The binder, a nanobody, covers a patch of beta strands on the regulator of nucleoside diphosphate kinase, together with neighbouring loops and the edge of a helix. The patch mixes exposed hydrophobic side chains with polar and charged ones. Nothing here has been measured in the laboratory: the structures and the effects on binding are all a model's predictions.

Target sequence: MKKKQIIVSQHDYDILKTLCYHAPGTDKLREELERALIRKTKIPEDVVRVNSLLQFKDERSGAVREVQLVLPAASNLQLGKLSILSPIGTALLGYSAGDVVDWEVPAGKTQLHILSVVNAEG

Starting nanobody: QVQLQESGGGLVQAGGSLRLSCTTSGFTSDRLIMSWFRQAPGEEREFVGAINSRTGRTDYADSVKGRFTISRDNAKNTFYLQMNSLKTEDTAVYYCAKWVPTEDPDSGGGIDYWGQGTQVTVSS

This is the structural model for those sequences.
Amino acid sequence: MKKKQIIVSQHDYDILKTLCYHAPGTDKLREELERALIRKTKIPEDVVRVNSLLQFKDERSGAVREVQLVLPAASNLQLGKLSILSPIGTALLGYSAGDVVDWEVPAGKTQLHILSVVNAEG
Amino acid sequence: QVQLQESGGGLVQAGGSLRLSCTTSGFTSDRLIMSWFRQAPGEEREFVGAINSRTGRTDYADSVKGRFTISRDNAKNTFYLQMNSLKTEDTAVYYCAKWVPTEDPDSGGGIDYWGQGTQVTVSS
């Protein structure tokens, strides 16, 4: 399957590459980063990045979810702040609102439909 | 911890209306999507709809669009499911749920916390 090229800011790329170097289980994220379009200037506002607040639909269940993707040190699951290194963070980083992303979990395959992306520095 | 309690179920004739309530406690943020699910005997739990507590946006399963409406009260601790034009196919136990994301790679991305459920029975 051909994967869409993700878009990542230079700042996020540098941080994420360092995190992948120190953390096990980041092979998929490293692969995505190696194929990423890296931008030094502002990236589109609807692109998922570190600190994005996003809504998505799990197409298997039909359920709508919301998370804010954060760096691991800022994780707080009860506040909906989810590490960028999490399965959801790894799957959605660098995609855009409107994208449908294939995602595989132990329970089977599903698709995540990104409904909205809000960046906190708006 | 998050605690959820449904109420308002009962027996209603087809074509009728019923309003379910979900009272929540243990909230740590207004950044919550509250969902309604239902389960008929012998079937899997089915998504009905959701409301984003922060924005008020709602989303519904196709089977209930135009008939069911999710809302919240001003106190932000009670959510409602208004069910109109009820059909016998709507007979089920209705649950409210809060989803909390997880970082466990073996999970489905998060865990739903469920209430006890409330029975809705639609007679012909």

Residues are numbered sequentially along each chain, not by an antibody scheme. Every variant is made from the best design so far, the incumbent, and compared with it. Mutations are always in the binder.

Problem: For binding to the target, is the Ile33→His + Arg54→Phe variant an upgrade or a downgrade?

Solution: A predicted upgrade, and it becomes the incumbent. In CDR1, Ile33 lies against the target's Val64, Arg65 and Glu66; histidine adds hydrogen bonds to Glu66 and the Val64 backbone. In CDR2, Phe54 trades a salt bridge for packing against the target's Leu53 and Glu66. Binder Ser53 also gains hydrogen bonds to Glu66, while binder Glu103 loses some contacts. Better hydrogen bonding along this strand may explain the gain, but neither mutation can be credited alone.

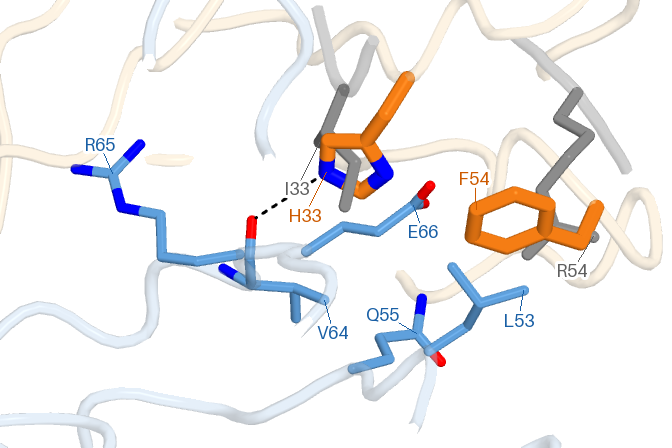
Ile33→His + Arg54→Phe, with old side chains gray, new ones orange, and target residues including Leu53, Val64 and Glu66 blue. Only one of the repeated predictions is pictured each time, with dashes for its possible hydrogen bonds; the text goes by what most predictions agree on, which may be fewer bonds.

Problem: Could Phe54→Tyr + Asp59→Tyr weaken the interaction with the target?

Solution: Unlikely; it is expected to stay similar, so the incumbent stands. Tyr54 keeps the target's Leu53 but loses Glu66. Tyr59, also in CDR2, preserves aspartate's hydrogen bond to target Gln55 and contact with Val64, and its ring reaches Leu115. The changes may cancel, or each may matter little.

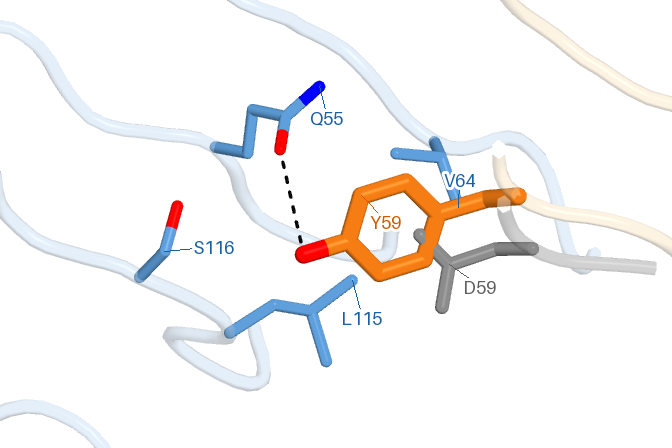
Asp59→Tyr beside the target's Gln55, Val64 and Leu115.

Problem: Does the Asn52→Ser variant bind the target more tightly than the incumbent does?

Solution: Yes, more tightly by prediction, and Ser52 is carried forward. In CDR2, asparagine only grazes the target's Gln55, Glu66 and Ser116, whereas serine makes a hydrogen bond to Glu66. The shorter side chain probably places its donor better for that carboxylate. Elsewhere, binder His33 loses its hydrogen bond to Glu66, while binder Phe27 and Lys98 pick up contacts with the target loop around Gln78.

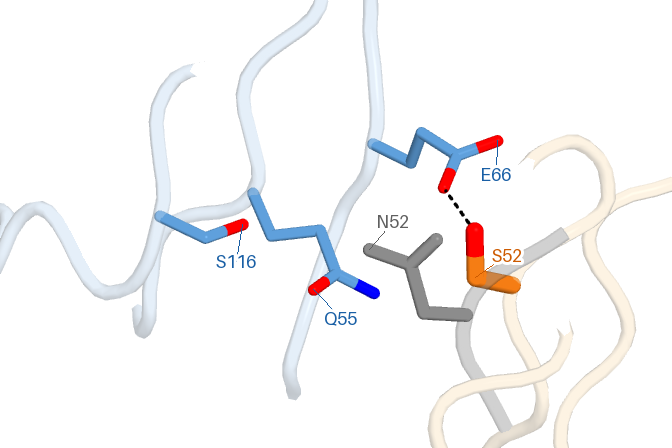
Asn52→Ser with the target's Gln55, Glu66 and Ser116.

Problem: What's Ser53→Thr + Phe54→Arg likely to do to binding?

Solution: Likely enhance it, the model predicts, making this variant the incumbent. Arg54 restores the salt bridge to target Glu66 and, like phenylalanine, rests against Leu53. Thr53 gives up serine's hydrogen bonds to Glu66 and has no lasting target contact. Charge pairing is a tempting explanation, but this comparison cannot separate the two mutations.

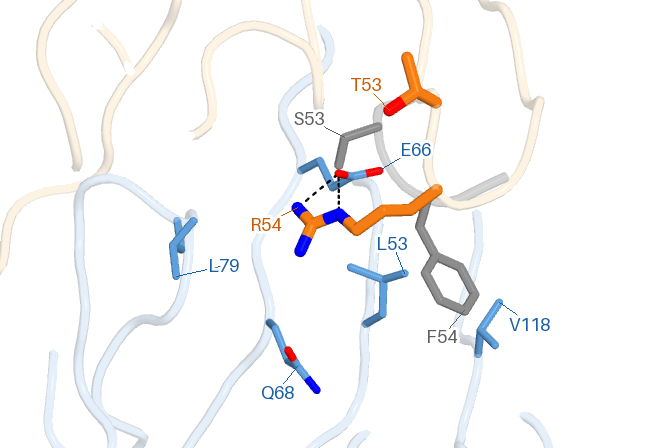
Ser53→Thr + Phe54→Arg near the target's Leu53, Glu66 and Gln68.

Problem: Is the Phe27→Gln variant an upgrade or a downgrade for binding?

Solution: Neither; it is computed to be a sideways move and is not kept. In the incumbent, this CDR1 position no longer holds steady contact with the target, and glutamine makes none either. That probably explains why an aromatic ring and a polar amide serve equally well.

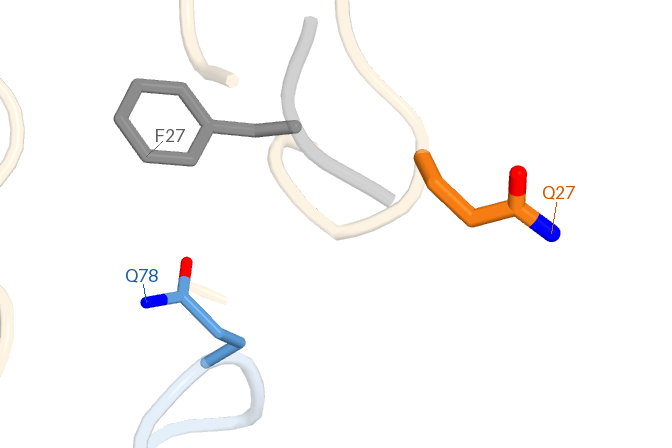
Phe27→Gln and the target's Gln78.

Problem: Could Val100→Glu weaken the interaction?

Solution: Unlikely; predicted binding stays similar, and Val100 remains. Both side chains lie against the target's Leu77 and Gln78 from CDR3, and glutamate adds a hydrogen bond to the Gln78 backbone. The cost of drawing a charged group partly out of water may offset that bond.

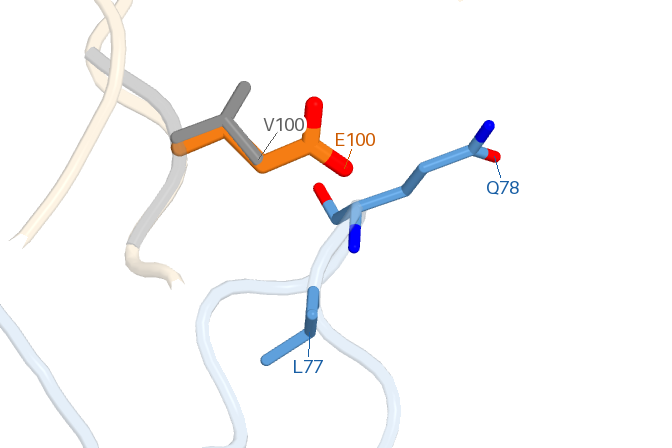
Val100→Glu beside the target's Leu77 and Gln78.

Problem: Does the Arg57→Trp variant bind more tightly than the incumbent?

Solution: No, less tightly in the model, so Arg57 stays. This CDR2 arginine leans on the target's Gln55 and Ser116. Tryptophan keeps both and adds Val64 and Leu115, so the contacts do not explain the loss. A rigid, bulky ring may suit this partly polar spot less well than a flexible, charged chain.

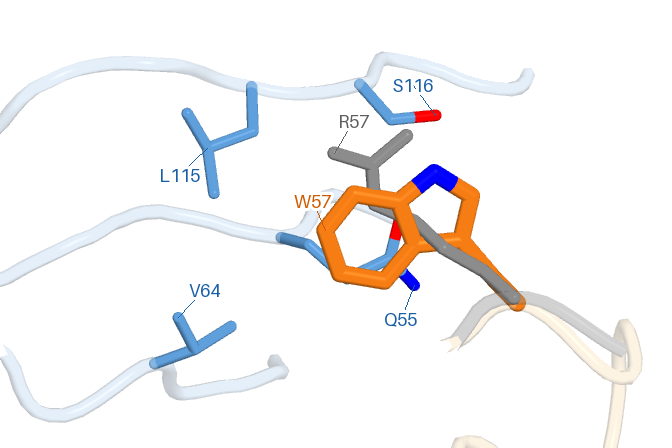
Arg57→Trp among the target's Gln55, Val64, Leu115 and Ser116.

Problem: What's His33→Arg + Trp99→Tyr likely to do to binding?

Solution: It is predicted to diminish it, and the incumbent holds. Arg33 gains a salt bridge to target Glu66 and a contact with Val64. In CDR3, however, Trp99 spans the target's Arg65, Val67 and Ile88, while the smaller tyrosine reaches only Arg65. Losing that hydrophobic cover is a plausible cause, though Arg33 may share the blame.

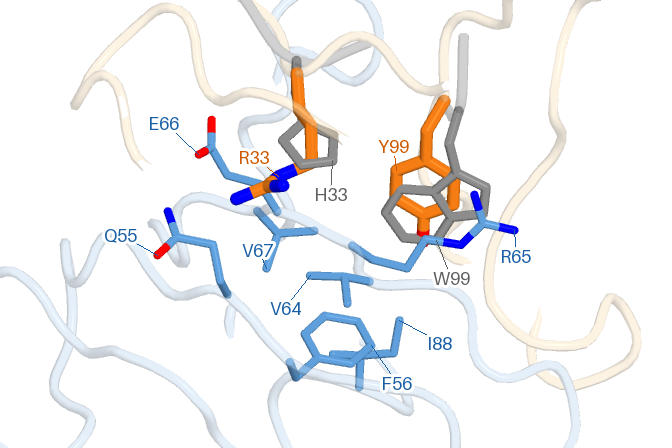
His33→Arg + Trp99→Tyr with the target's Arg65, Glu66, Val67 and Ile88.

Problem: For binding, is Ser29→Tyr + Arg54→Asn an upgrade or a downgrade?

Solution: Neither; the prediction is a sideways move, and the variant is set aside. Position 29 in CDR1 has no stable target contact with either side chain. Asn54 still touches target Leu53 and replaces the salt bridge to Glu66 with a hydrogen bond, suggesting that a positive charge is optional here.

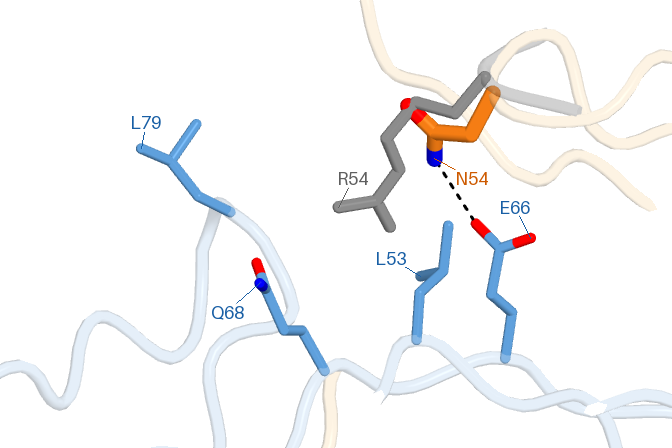
Arg54→Asn near the target's Leu53 and Glu66.

Problem: Could Pro101→Ser + Gly108→Asp weaken the interaction with the target?

Solution: Yes, it is predicted to weaken it greatly, and neither mutation is kept. In the incumbent's CDR3, Pro101 nestles among the target's Val67, Gly80 and Leu82, while Gly108 skims the target's Trp103 and Val105. The variant cannot be placed reliably, so its contacts are unknown. Serine removes a rigid nonpolar ring, and aspartate adds charge where there was no side chain; either could unsettle the loop.

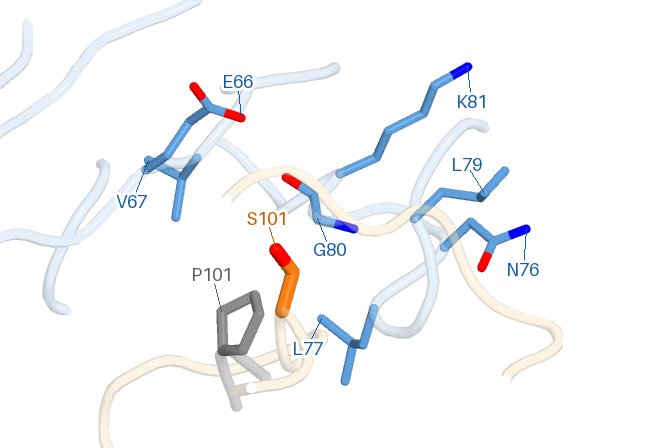
Pro101→Ser, laid onto the incumbent's pose, near the target's Val67 and Gly80.

Problem: Does the Arg54→Gly variant bind the target more tightly than the incumbent does?

Solution: No, about as tightly by prediction, and Arg54 stays. Glycine loses both the contact with target Leu53 and the salt bridge to Glu66 at no evident cost. Salt bridges open to water often contribute little. The earlier gain from Ser53→Thr + Phe54→Arg may therefore owe more to threonine, or to removing phenylalanine, than to charge pairing.

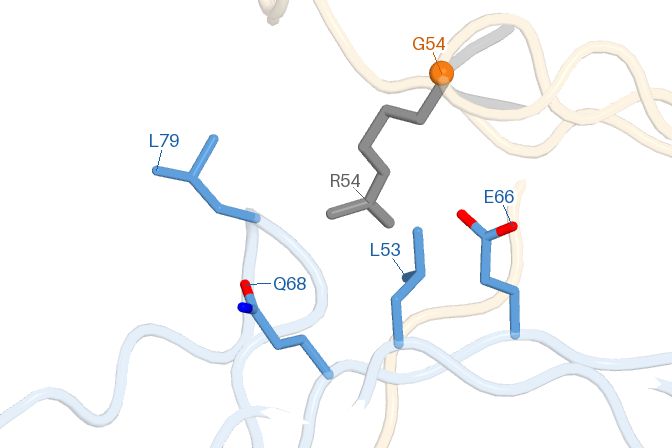
Arg54→Gly with the target's Leu53, Glu66 and Gln68.

Problem: What's Gly109→Leu likely to do to binding?

Solution: Likely nothing, as modelled, so the incumbent is unchanged. Gly109 in CDR3 only brushes the target's Ile88 and Trp103. Leucine settles against both and reaches the target's Asp58 and Leu112. The added contacts do not explain the flat result; perhaps losing glycine's backbone freedom offsets them.

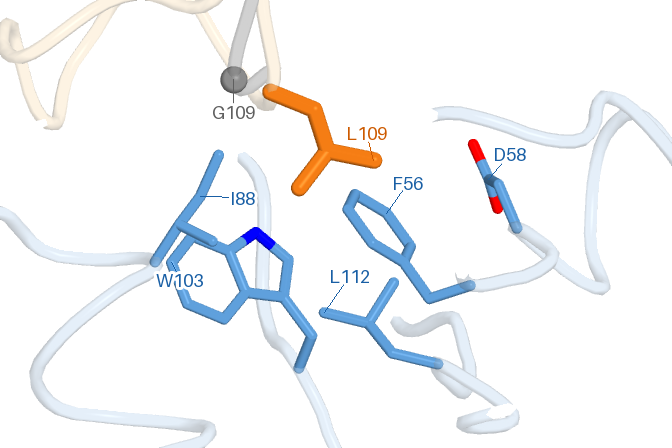
Gly109→Leu among the target's Asp58, Ile88, Trp103 and Leu112.

Problem: Is the Ser29→Leu + Glu103→Asp variant an upgrade or a downgrade for binding?

Solution: A large predicted downgrade, and it is dropped. The model finds no trustworthy arrangement for the complex. In the incumbent, Ser29 makes no steady contact, and Glu103 in CDR3 sits lightly against the target's Ser75, Leu82, Ser83, Ser86 and Pro87. Because position 29 accepts tyrosine in another variant, suspicion falls on Asp103, which may be too short to reach the serines, although its effect is not isolated.

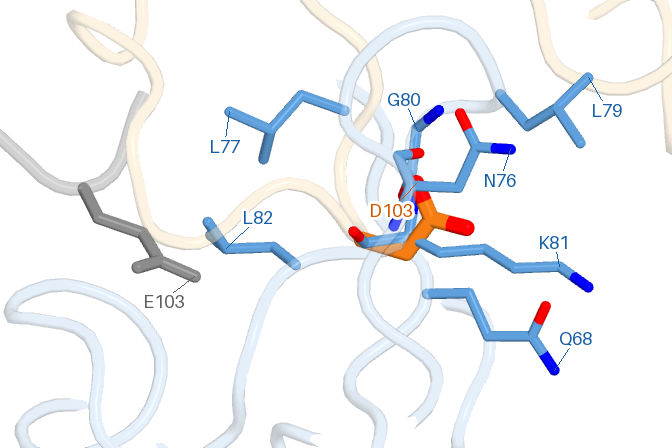
Glu103→Asp, laid onto the incumbent's pose, with target residues including Leu77 and Leu82.

Problem: Could Val100→Gly + Pro105→Asp weaken the interaction?

Solution: Yes, the computed weakening is severe, and the incumbent stands. Gly100 loses valine's hold on the target's Leu77 and Gln78. Binder Pro105 makes only glancing contact with target Pro87 and Pro106; Asp105 instead meets Ile88, with the nanobody sitting differently on the target. Both mutations allow more backbone motion, so CDR3 may lose its shape as well as some packing.

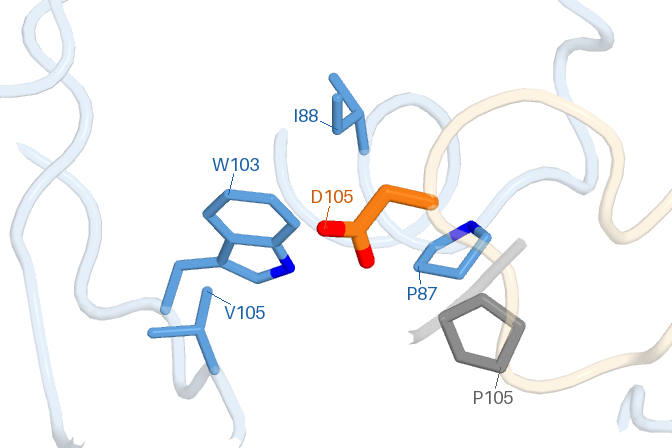
Pro105→Asp near the target's Pro87, Ile88 and Trp103.

Problem: Does the Asp112→Ser variant bind more tightly than the incumbent?

Solution: No, it is expected to bind about as tightly, and Asp112 is retained. This CDR3 aspartate forms a salt bridge with target Arg65, which serine hardly reaches. The bridge may be worth little, or a hydrogen bond gained between binder Glu103 and the backbone of target Ser83 may compensate.

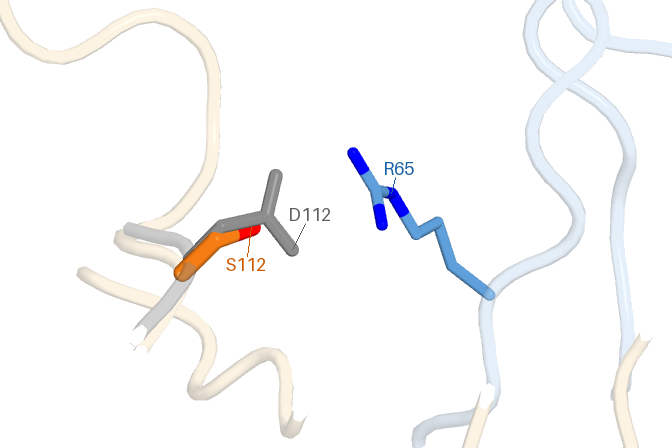
Asp112→Ser beside the target's Arg65.

Problem: What's Val100→Ser + Glu103→Met likely to do to binding?

Solution: Diminish it sharply, according to the model, so neither mutation is adopted. No dependable placement emerges from which to read new contacts. Serine offers less nonpolar surface than valine to the target's Leu77 and Gln78, and methionine removes the carboxylate near the target's Ser75, Ser83 and Ser86. Either or both could be responsible.

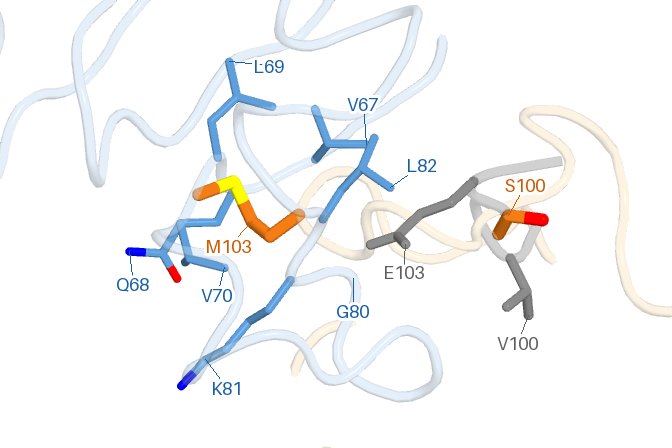
Val100→Ser + Glu103→Met, laid onto the incumbent's pose, with target residues including Val67, Gly80 and Leu82.

The best design overall is the starting nanobody with Ile33→His + Asn52→Ser + Ser53→Thr, position 54 having returned to arginine. Its predicted binding is far better than that of the start, and its interface is modelled with confidence.

Final sequence: QVQLQESGGGLVQAGGSLRLSCTTSGFTSDRLHMSWFRQAPGEEREFVGAISTRTGRTDYADSVKGRFTISRDNAKNTFYLQMNSLKTEDTAVYYCAKWVPTEDPDSGGGIDYWGQGTQVTVSS

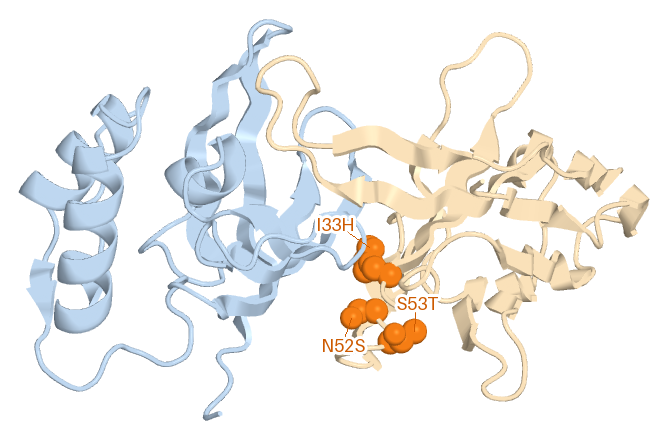
The whole final complex, with the target pale blue, the binder pale orange, and side chains that differ from the start as orange spheres.

Along the target strand bearing Glu66, the predictions favor compact polar side chains. Binder Ser52, which hydrogen-bonds to Glu66, has the clearest support; His33 and Thr53 each belong to a successful pair of mutations. The binder's framework residues Phe37 and Phe47 cover the adjoining target stretch from Gly62 to Val64, though neither is varied.

In CDR3, the predictions favor keeping a large aromatic at 99 over the target's Val67 and Ile88, proline at 101 against its Val67, Gly80 and Leu82, and enough side chain at 100, valine or glutamate, to cover its Leu77 and Gln78. They also favor leaving binder Glu103, Pro105 and Gly108 alone despite their light contacts, although all the losses in this loop come from paired mutations.

Binder positions 27, 29, 54, 59, 109 and 112 appear to tolerate the substitutions tried, and neither a salt bridge nor extra contact guarantees better predicted binding. What the predictions advise against is tryptophan in place of Arg57 and, above all, paired changes that trim the packing of CDR3, remove its prolines or replace Glu103.